Interviewer: The target is a peptidase A2 domain-containing protein from a Rhodothermaceae bacterium, possibly just one domain of it: MPSFESTIQNNQPLLTVQVSIPNSNLPNSSAGFVALLDTGAQLTSLSPKVPQTLGLMQIGTGTIVPASGQHINVPKFHVRIDIPIATNVQLKGGGQYQSAYLQGKDMDVFQLPFQPPNYDVLLGMDFISLFHITLFRGRFILSN

The starting binder is a nanobody: EVQLVESGGGLVQAGGSLRLSCVASGITIRNKFMAWYRQPPGNERDWVATILGDFKAYADSVKGRFTVSRDNAKNTLYLQMNSLEPEDTATYYCWDYSRNIWGQGTLVTVSS

The two are predicted to dock like this:
Amino acid sequence: MPSFESTIQNNQPLLTVQVSIPNSNLPNSSAGFVALLDTGAQLTSLSPKVPQTLGLMQIGTGTIVPASGQHINVPKFHVRIDIPIATNVQLKGGGQYQSAYLQGKDMDVFQLPFQPPNYDVLLGMDFISLFHITLFRGRFILSN
Amino acid sequence: EVQLVESGGGLVQAGGSLRLSCVASGITIRNKFMAWYRQPPGNERDWVATILGDFKAYADSVKGRFTVSRDNAKNTLYLQMNSLEPEDTATYYCWDYSRNIWGQGTLVTVSS
Repeated sequence: MPSFESTIQNNQPLLTVQVSIPNSNLPNSSAGFVALLDTGAQLTSLSPKVPQTLGLMQIGTGTIVPASGQHINVPKFHVRIDIPIATNVQLKGGGQYQSAYLQGKDMDVFQLPFQPPNYDVLLGMDFISLFHITLFRGRFILSN
Repeated sequence: EVQLVESGGGLVQAGGSLRLSCVASGITIRNKFMAWYRQPPGNERDWVATILGDFKAYADSVKGRFTVSRDNAKNTLYLQMNSLEPEDTATYYCWDYSRNIWGQGTLVTVSS
């Protein structure tokens, strides 16, 4: 089954994702960013670094309500988010076919009002639900 | 115009090493999903290695011998090839996945 697999470090399942401007032919419309896999979050969010790096156009605002109860207005963007997936297929005649590709979706995301110290994408359940997820003994797997 | 240009290929003895370079122009490859492929003579193009930010993946046939890396300041992708074997003989290509852009290739010949 095609998958991404890594270790969990400091109780954080981190992976690199590609964030892109959907349907863009511009030279600098995509880049890789460190993401935190967060099954406790419903919505995917970006650090301020991501829109700045890609020159994303704000498409609106959202409101978040932290535990303090005060509303915070944050920018909203439309992006493509992908994870790297590896596959291995045994060929007839004794050879094998291997490849890596990107898998993900276009989605609306919010900008976080702060810069996390060690990631730039917080992947919520709106993205994670595309995959089977396994968390086991300090490892995690996203599979298709 | 976006171009990827590979270099560093040549003739090398089995057990030797080469470092391939892929210089990008007209596009910034900073932290992007990039790959190395190779085409052995008379065969189809095979995946060798992929890089996305700090993520790296390798075909089983090259694990432990090849290392992909990137120098963002030089806008250059590298493939360090160690412990070369005759079956590594191929034309090596770099690939920008997102734009589906290939270089023209650099030939590596490994002699016994």

Where does it sit?

Designer: Mostly across strands. Binder Phe33, Trp47 and Tyr97 cover the target stretch from Gln98 to Leu102, CDR2 reaches target Phe4, Thr16 and Pro84, and CDR1 and CDR3 meet the loop around target Pro27. All structures and outcomes here are computed, with no experimental confirmation. Each step modifies the template, meaning the best design so far.

Interviewer: Binder Gly53 in CDR2 only grazes target Thr16. If I drop Gly53Leu from the panel, do I miss a better binder?

Designer: Yes, it is predicted to bind better, and it becomes the template. Leucine rests against target Thr16, Phe33 and Val34, and binder Phe55 also reaches that threonine. The added nonpolar contact probably outweighs the hydrogen bonds lost elsewhere.

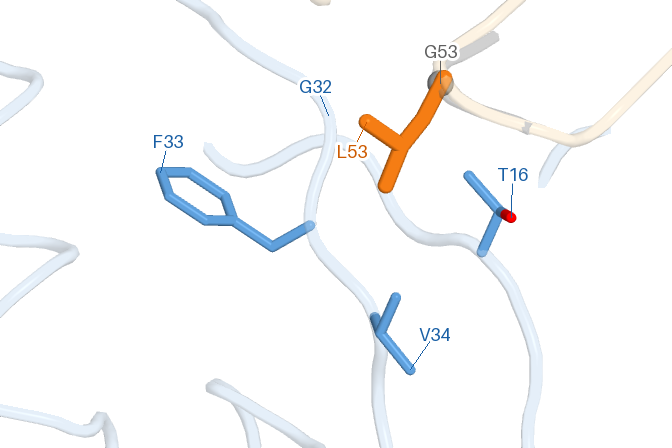
Gly53Leu with target Thr16, Gly32, Phe33 and Val34; the old residue is gray, the new one orange and the target's blue. The close-ups each come from a single predicted structure, whose polar contacts are dashed; the discussion ignores those that don't recur across predictions.

Interviewer: Binder Asn100 in CDR3 has no lasting target contact. How would Asn100Asp change engagement?

Designer: It weakens predicted engagement. Aspartate finds no partner either, and neighboring binder Arg99 comes away from target Asn25. The negative charge may disturb the loop.

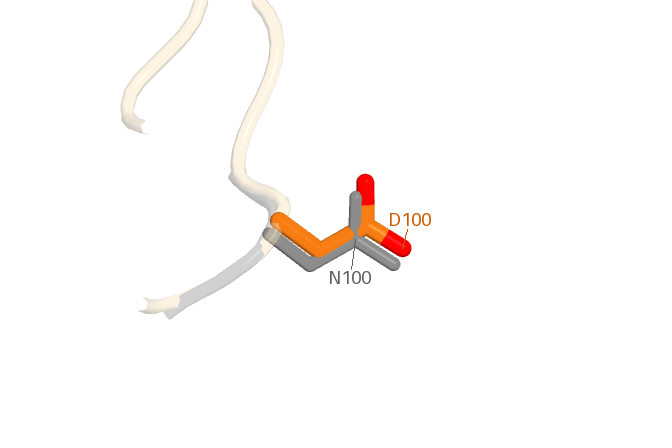
Asn100Asp, with no target residue near enough to draw.

Interviewer: Binder Tyr97 in CDR3 lies against target Tyr101 and Leu102, hydrogen-bonding to the latter's backbone. Evaluate Tyr97Phe: better, worse or equivalent?

Designer: A far worse binder, by prediction. Phenylalanine still touches target Leu102 but loses the hydrogen bond and the contact with target Tyr101. The hydroxyl likely anchors the ring against the strand.

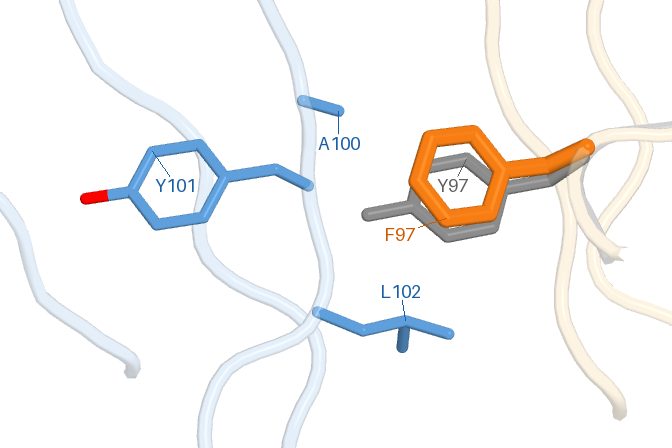
Tyr97Phe with target Ala100, Tyr101 and Leu102.

Interviewer: Binder Asp54 in CDR2 just brushes target Thr16. Would I miss a better binder by dropping Asp54Ile?

Designer: No, predicted binding declines sharply. Isoleucine makes the same faint contact, while binder Arg99 loses its packing against target Asn25 and Pro27. The local contacts don't explain the decline; perhaps this spot needs a polar side chain.

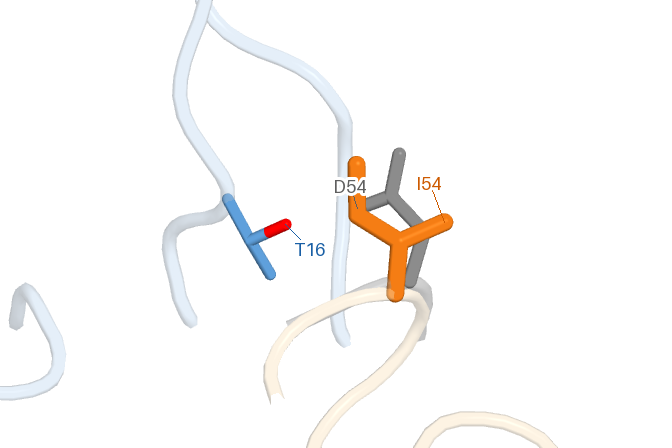
Asp54Ile with target Thr16.

Interviewer: How would Asp54Pro, at that same lightly touching aspartate, change engagement?

Designer: It greatly weakens modelled engagement, and no reliable bound arrangement emerges. Proline restricts the backbone and lacks an amide hydrogen, so it may distort CDR2.

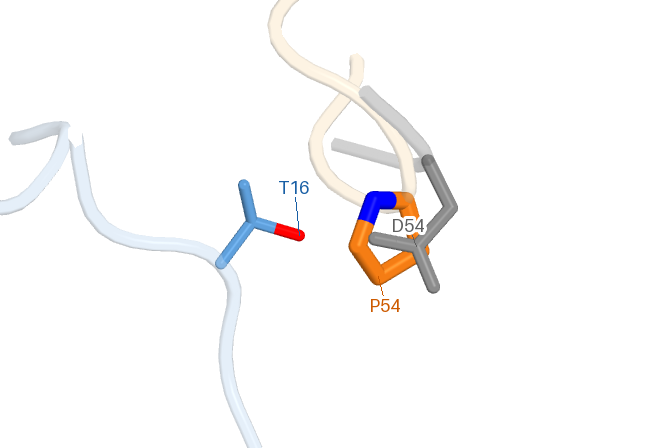
Asp54Pro with target Thr16.

Interviewer: Binder Phe55 in CDR2 presses against target Phe4, Thr16 and Pro84. Is Phe55Val better, worse or equivalent?

Designer: Far worse in the prediction, which cannot place the binder with confidence. Valine may be too short to span that patch, and it offers no polar interaction in exchange.

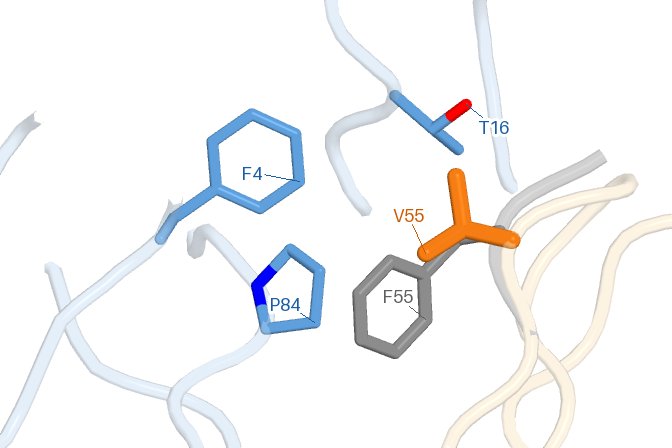
Phe55Val with target Phe4, Thr16 and Pro84.

Interviewer: Binder Ala57 in CDR2 scarcely reaches target Ala86. I'm tempted to drop Ala57Val. Would I miss a better binder?

Designer: No, binding is expected to decline. Valine only skims target Ala86 and Ala100, so its branched bulk seems to bring no useful packing.

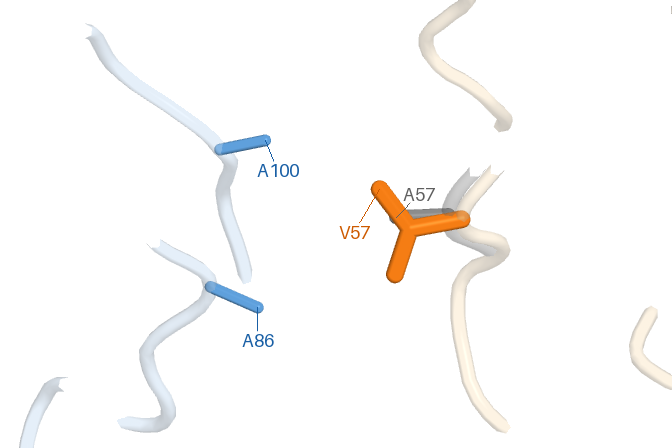
Ala57Val with target Ala86 and Ala100.

Interviewer: Binder Arg30 in CDR1 has no consistent partner on the target. How would Arg30Ser change engagement?

Designer: It strengthens predicted engagement and joins Gly53Leu in the template. The new serine has no steady partner either, but binder Arg99 gains a hydrogen bond to the target's own Ser30. The benefit looks indirect, perhaps from removing bulk or positive charge beside the interface.

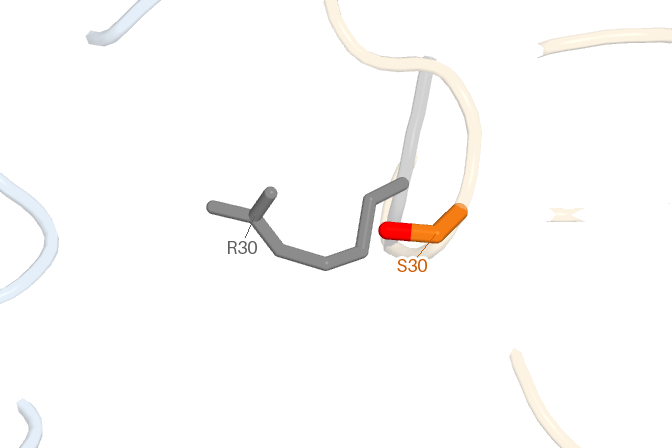
Arg30Ser, with no target residue near enough to draw.

Interviewer: Binder Ala59 in CDR2 grazes target Gln98. Evaluate Ala59Phe.

Designer: Equivalent in predicted binding, so the template stays. The ring does settle against target Gln98, but covering a flexible polar side chain apparently adds little.

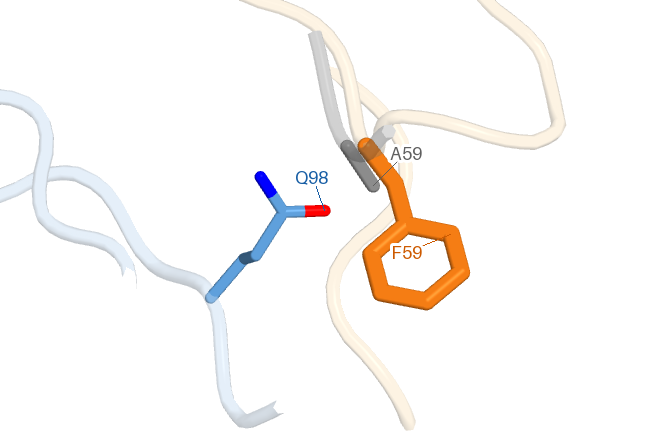
Ala59Phe with target Gln98.

Interviewer: Binder Phe33 in CDR1 nestles among target Pro84, Ala100, Tyr101 and Leu102. Would dropping Phe33Trp cost me a better binder?

Designer: No, computed binding declines. Tryptophan touches the same residues, so the contacts give no clear cause. The larger ring may fit this hydrophobic patch less comfortably.

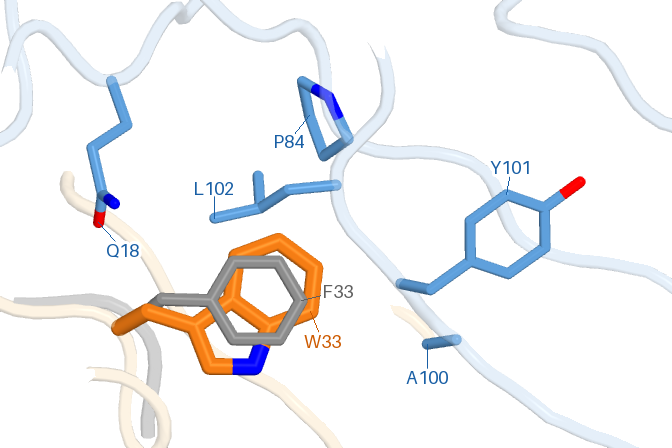
Phe33Trp with target Gln18, Pro84, Ala100, Tyr101 and Leu102.

Interviewer: Binder Leu53 now lies against target Thr16, Gly32 and Phe33. How would the reversal, Leu53Gly, change engagement?

Designer: It weakens predicted engagement, so leucine stays. Glycine hardly reaches target Thr16, binder Phe55 loses that threonine, and binder Leu52 trades target Gly32 for Pro84. This suggests that Leu53 both supplies packing and positions its neighbors.

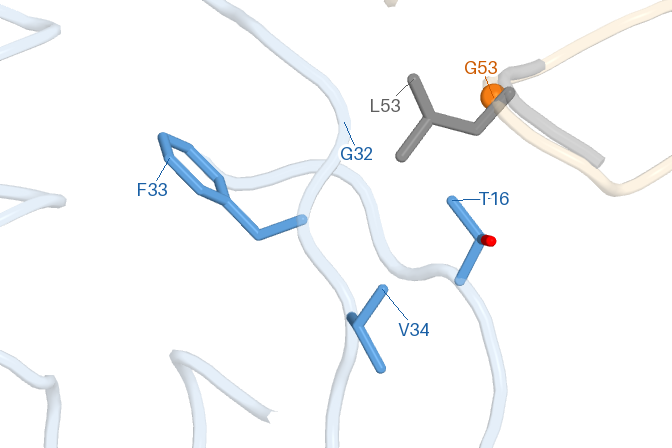
Leu53Gly with target Thr16, Gly32, Phe33 and Val34.

Interviewer: Binder Asp54 still only brushes target Thr16. Is Asp54Glu better, worse or equivalent?

Designer: Equivalent, as modelled, and aspartate stays. Glutamate touches just as lightly. Set beside isoleucine and proline, it suggests that polarity or negative charge matters here more than exact length.

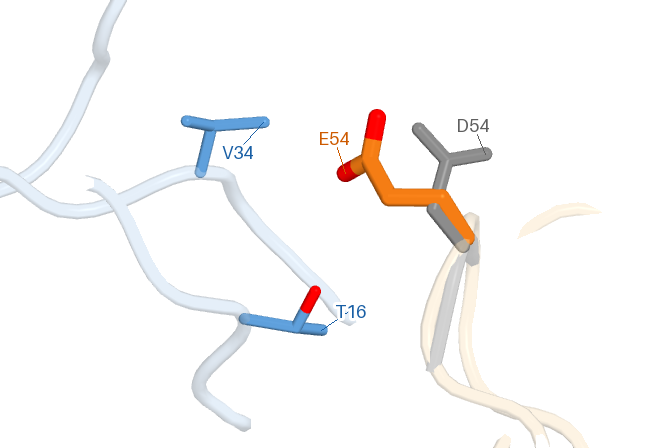
Asp54Glu with target Thr16 and Val34.

Interviewer: Back to binder Ala59 and its faint contact with target Gln98. Would I miss a better binder without Ala59Ser?

Designer: No, it is predicted to bind about the same and isn't carried forward. Serine's contact is equally faint. With phenylalanine also neutral, this position appears tolerant.

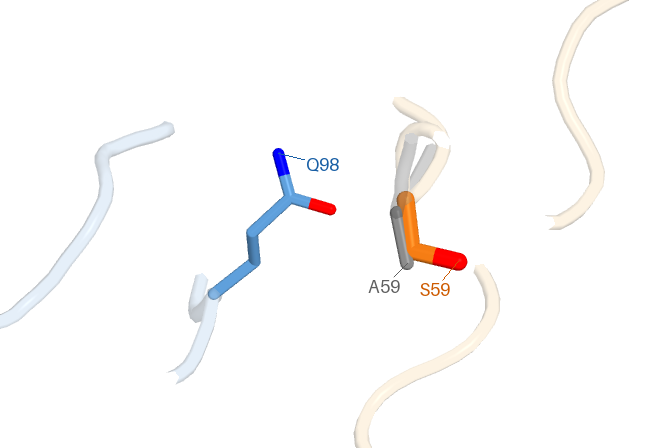
Ala59Ser with target Gln98.

Interviewer: Binder Phe55 still covers target Phe4, Thr16 and Pro84. How would Phe55Thr change engagement?

Designer: It leaves predicted engagement about unchanged, so the template keeps phenylalanine. Threonine gives up the ring's packing but hydrogen-bonds to target Thr16. Binder Leu52 gains target Val17 and Gln18, while binder Phe33 and Thr50 lose target Ala100. Threonine is shaped much like valine, so its hydroxyl plausibly makes the difference, though the valine replacement belongs to an earlier template.

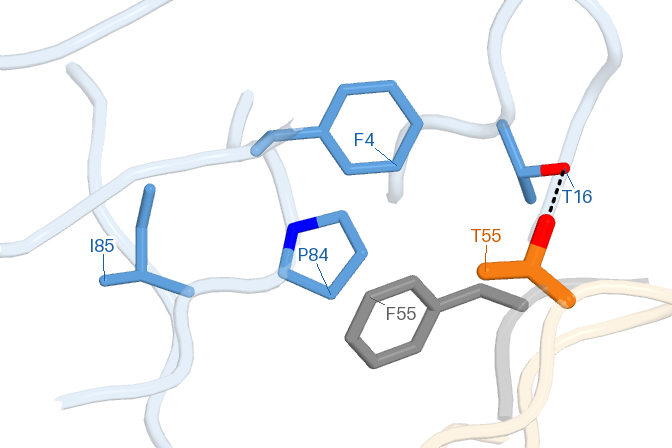
Phe55Thr with target Phe4, Thr16, Pro84 and Ile85.

Interviewer: Binder Gly26 in CDR1 lightly touches target Pro27. Evaluate Gly26Arg.

Designer: Equivalent by prediction, so glycine stays. Arginine also only skims that proline, and its long side chain probably faces solvent.

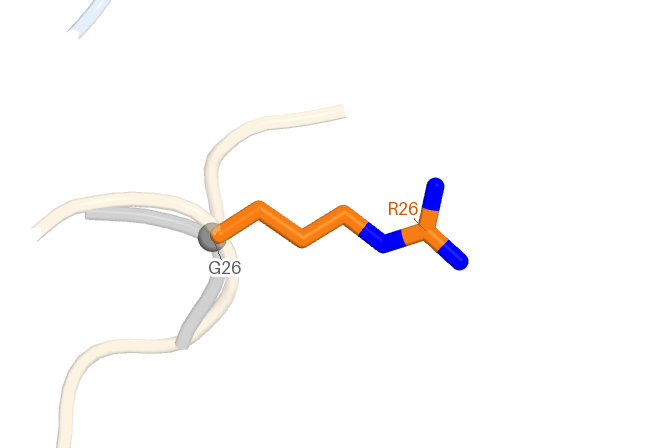
Gly26Arg, with no target residue near enough to draw.

Interviewer: Which design comes out best overall?

Designer: Gly53Leu + Arg30Ser, predicted to bind far better than the start, with a confidently modelled interface. Its sequence is: EVQLVESGGGLVQAGGSLRLSCVASGITISNKFMAWYRQPPGNERDWVATILLDFKAYADSVKGRFTVSRDNAKNTLYLQMNSLEPEDTATYYCWDYSRNIWGQGTLVTVSS

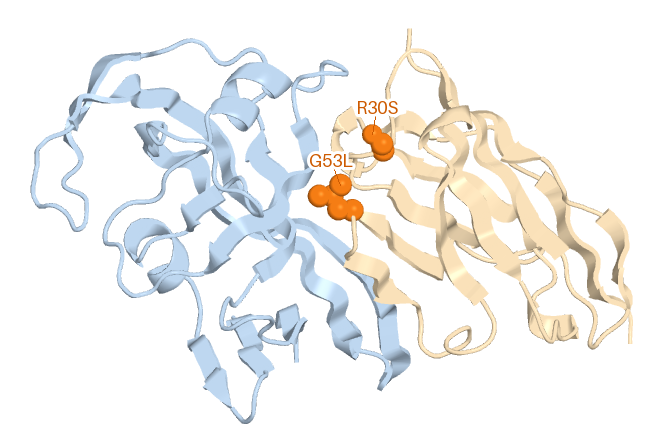
The whole final complex, target pale blue and binder pale orange, with the side chains from Gly53Leu + Arg30Ser as orange spheres.

Interviewer: What does this target want from a binder?

Designer: The predictions favor aromatic packing along target Gln98 to Leu102. That means phenylalanine rather than tryptophan at binder position 33, and tyrosine at 97, whose hydroxyl reaches the target backbone. Binder Trp47 lies there too, and binder Asn31, Asp60, Ser98 and Arg99 supply hydrogen bonds around the site, though no step tests those positions.

In the binder's CDR2, they favor leucine at 53 to cover target Thr16 and Phe33, an acidic residue at 54, and either phenylalanine's ring or threonine's hydroxyl at 55. In CDR1, they prefer serine to arginine at 30. The replacements at binder positions 26 and 59 make little difference. The predictions argue against glycine at 53, isoleucine or proline at 54, valine at 55 or 57, phenylalanine at 97 and aspartate at 100.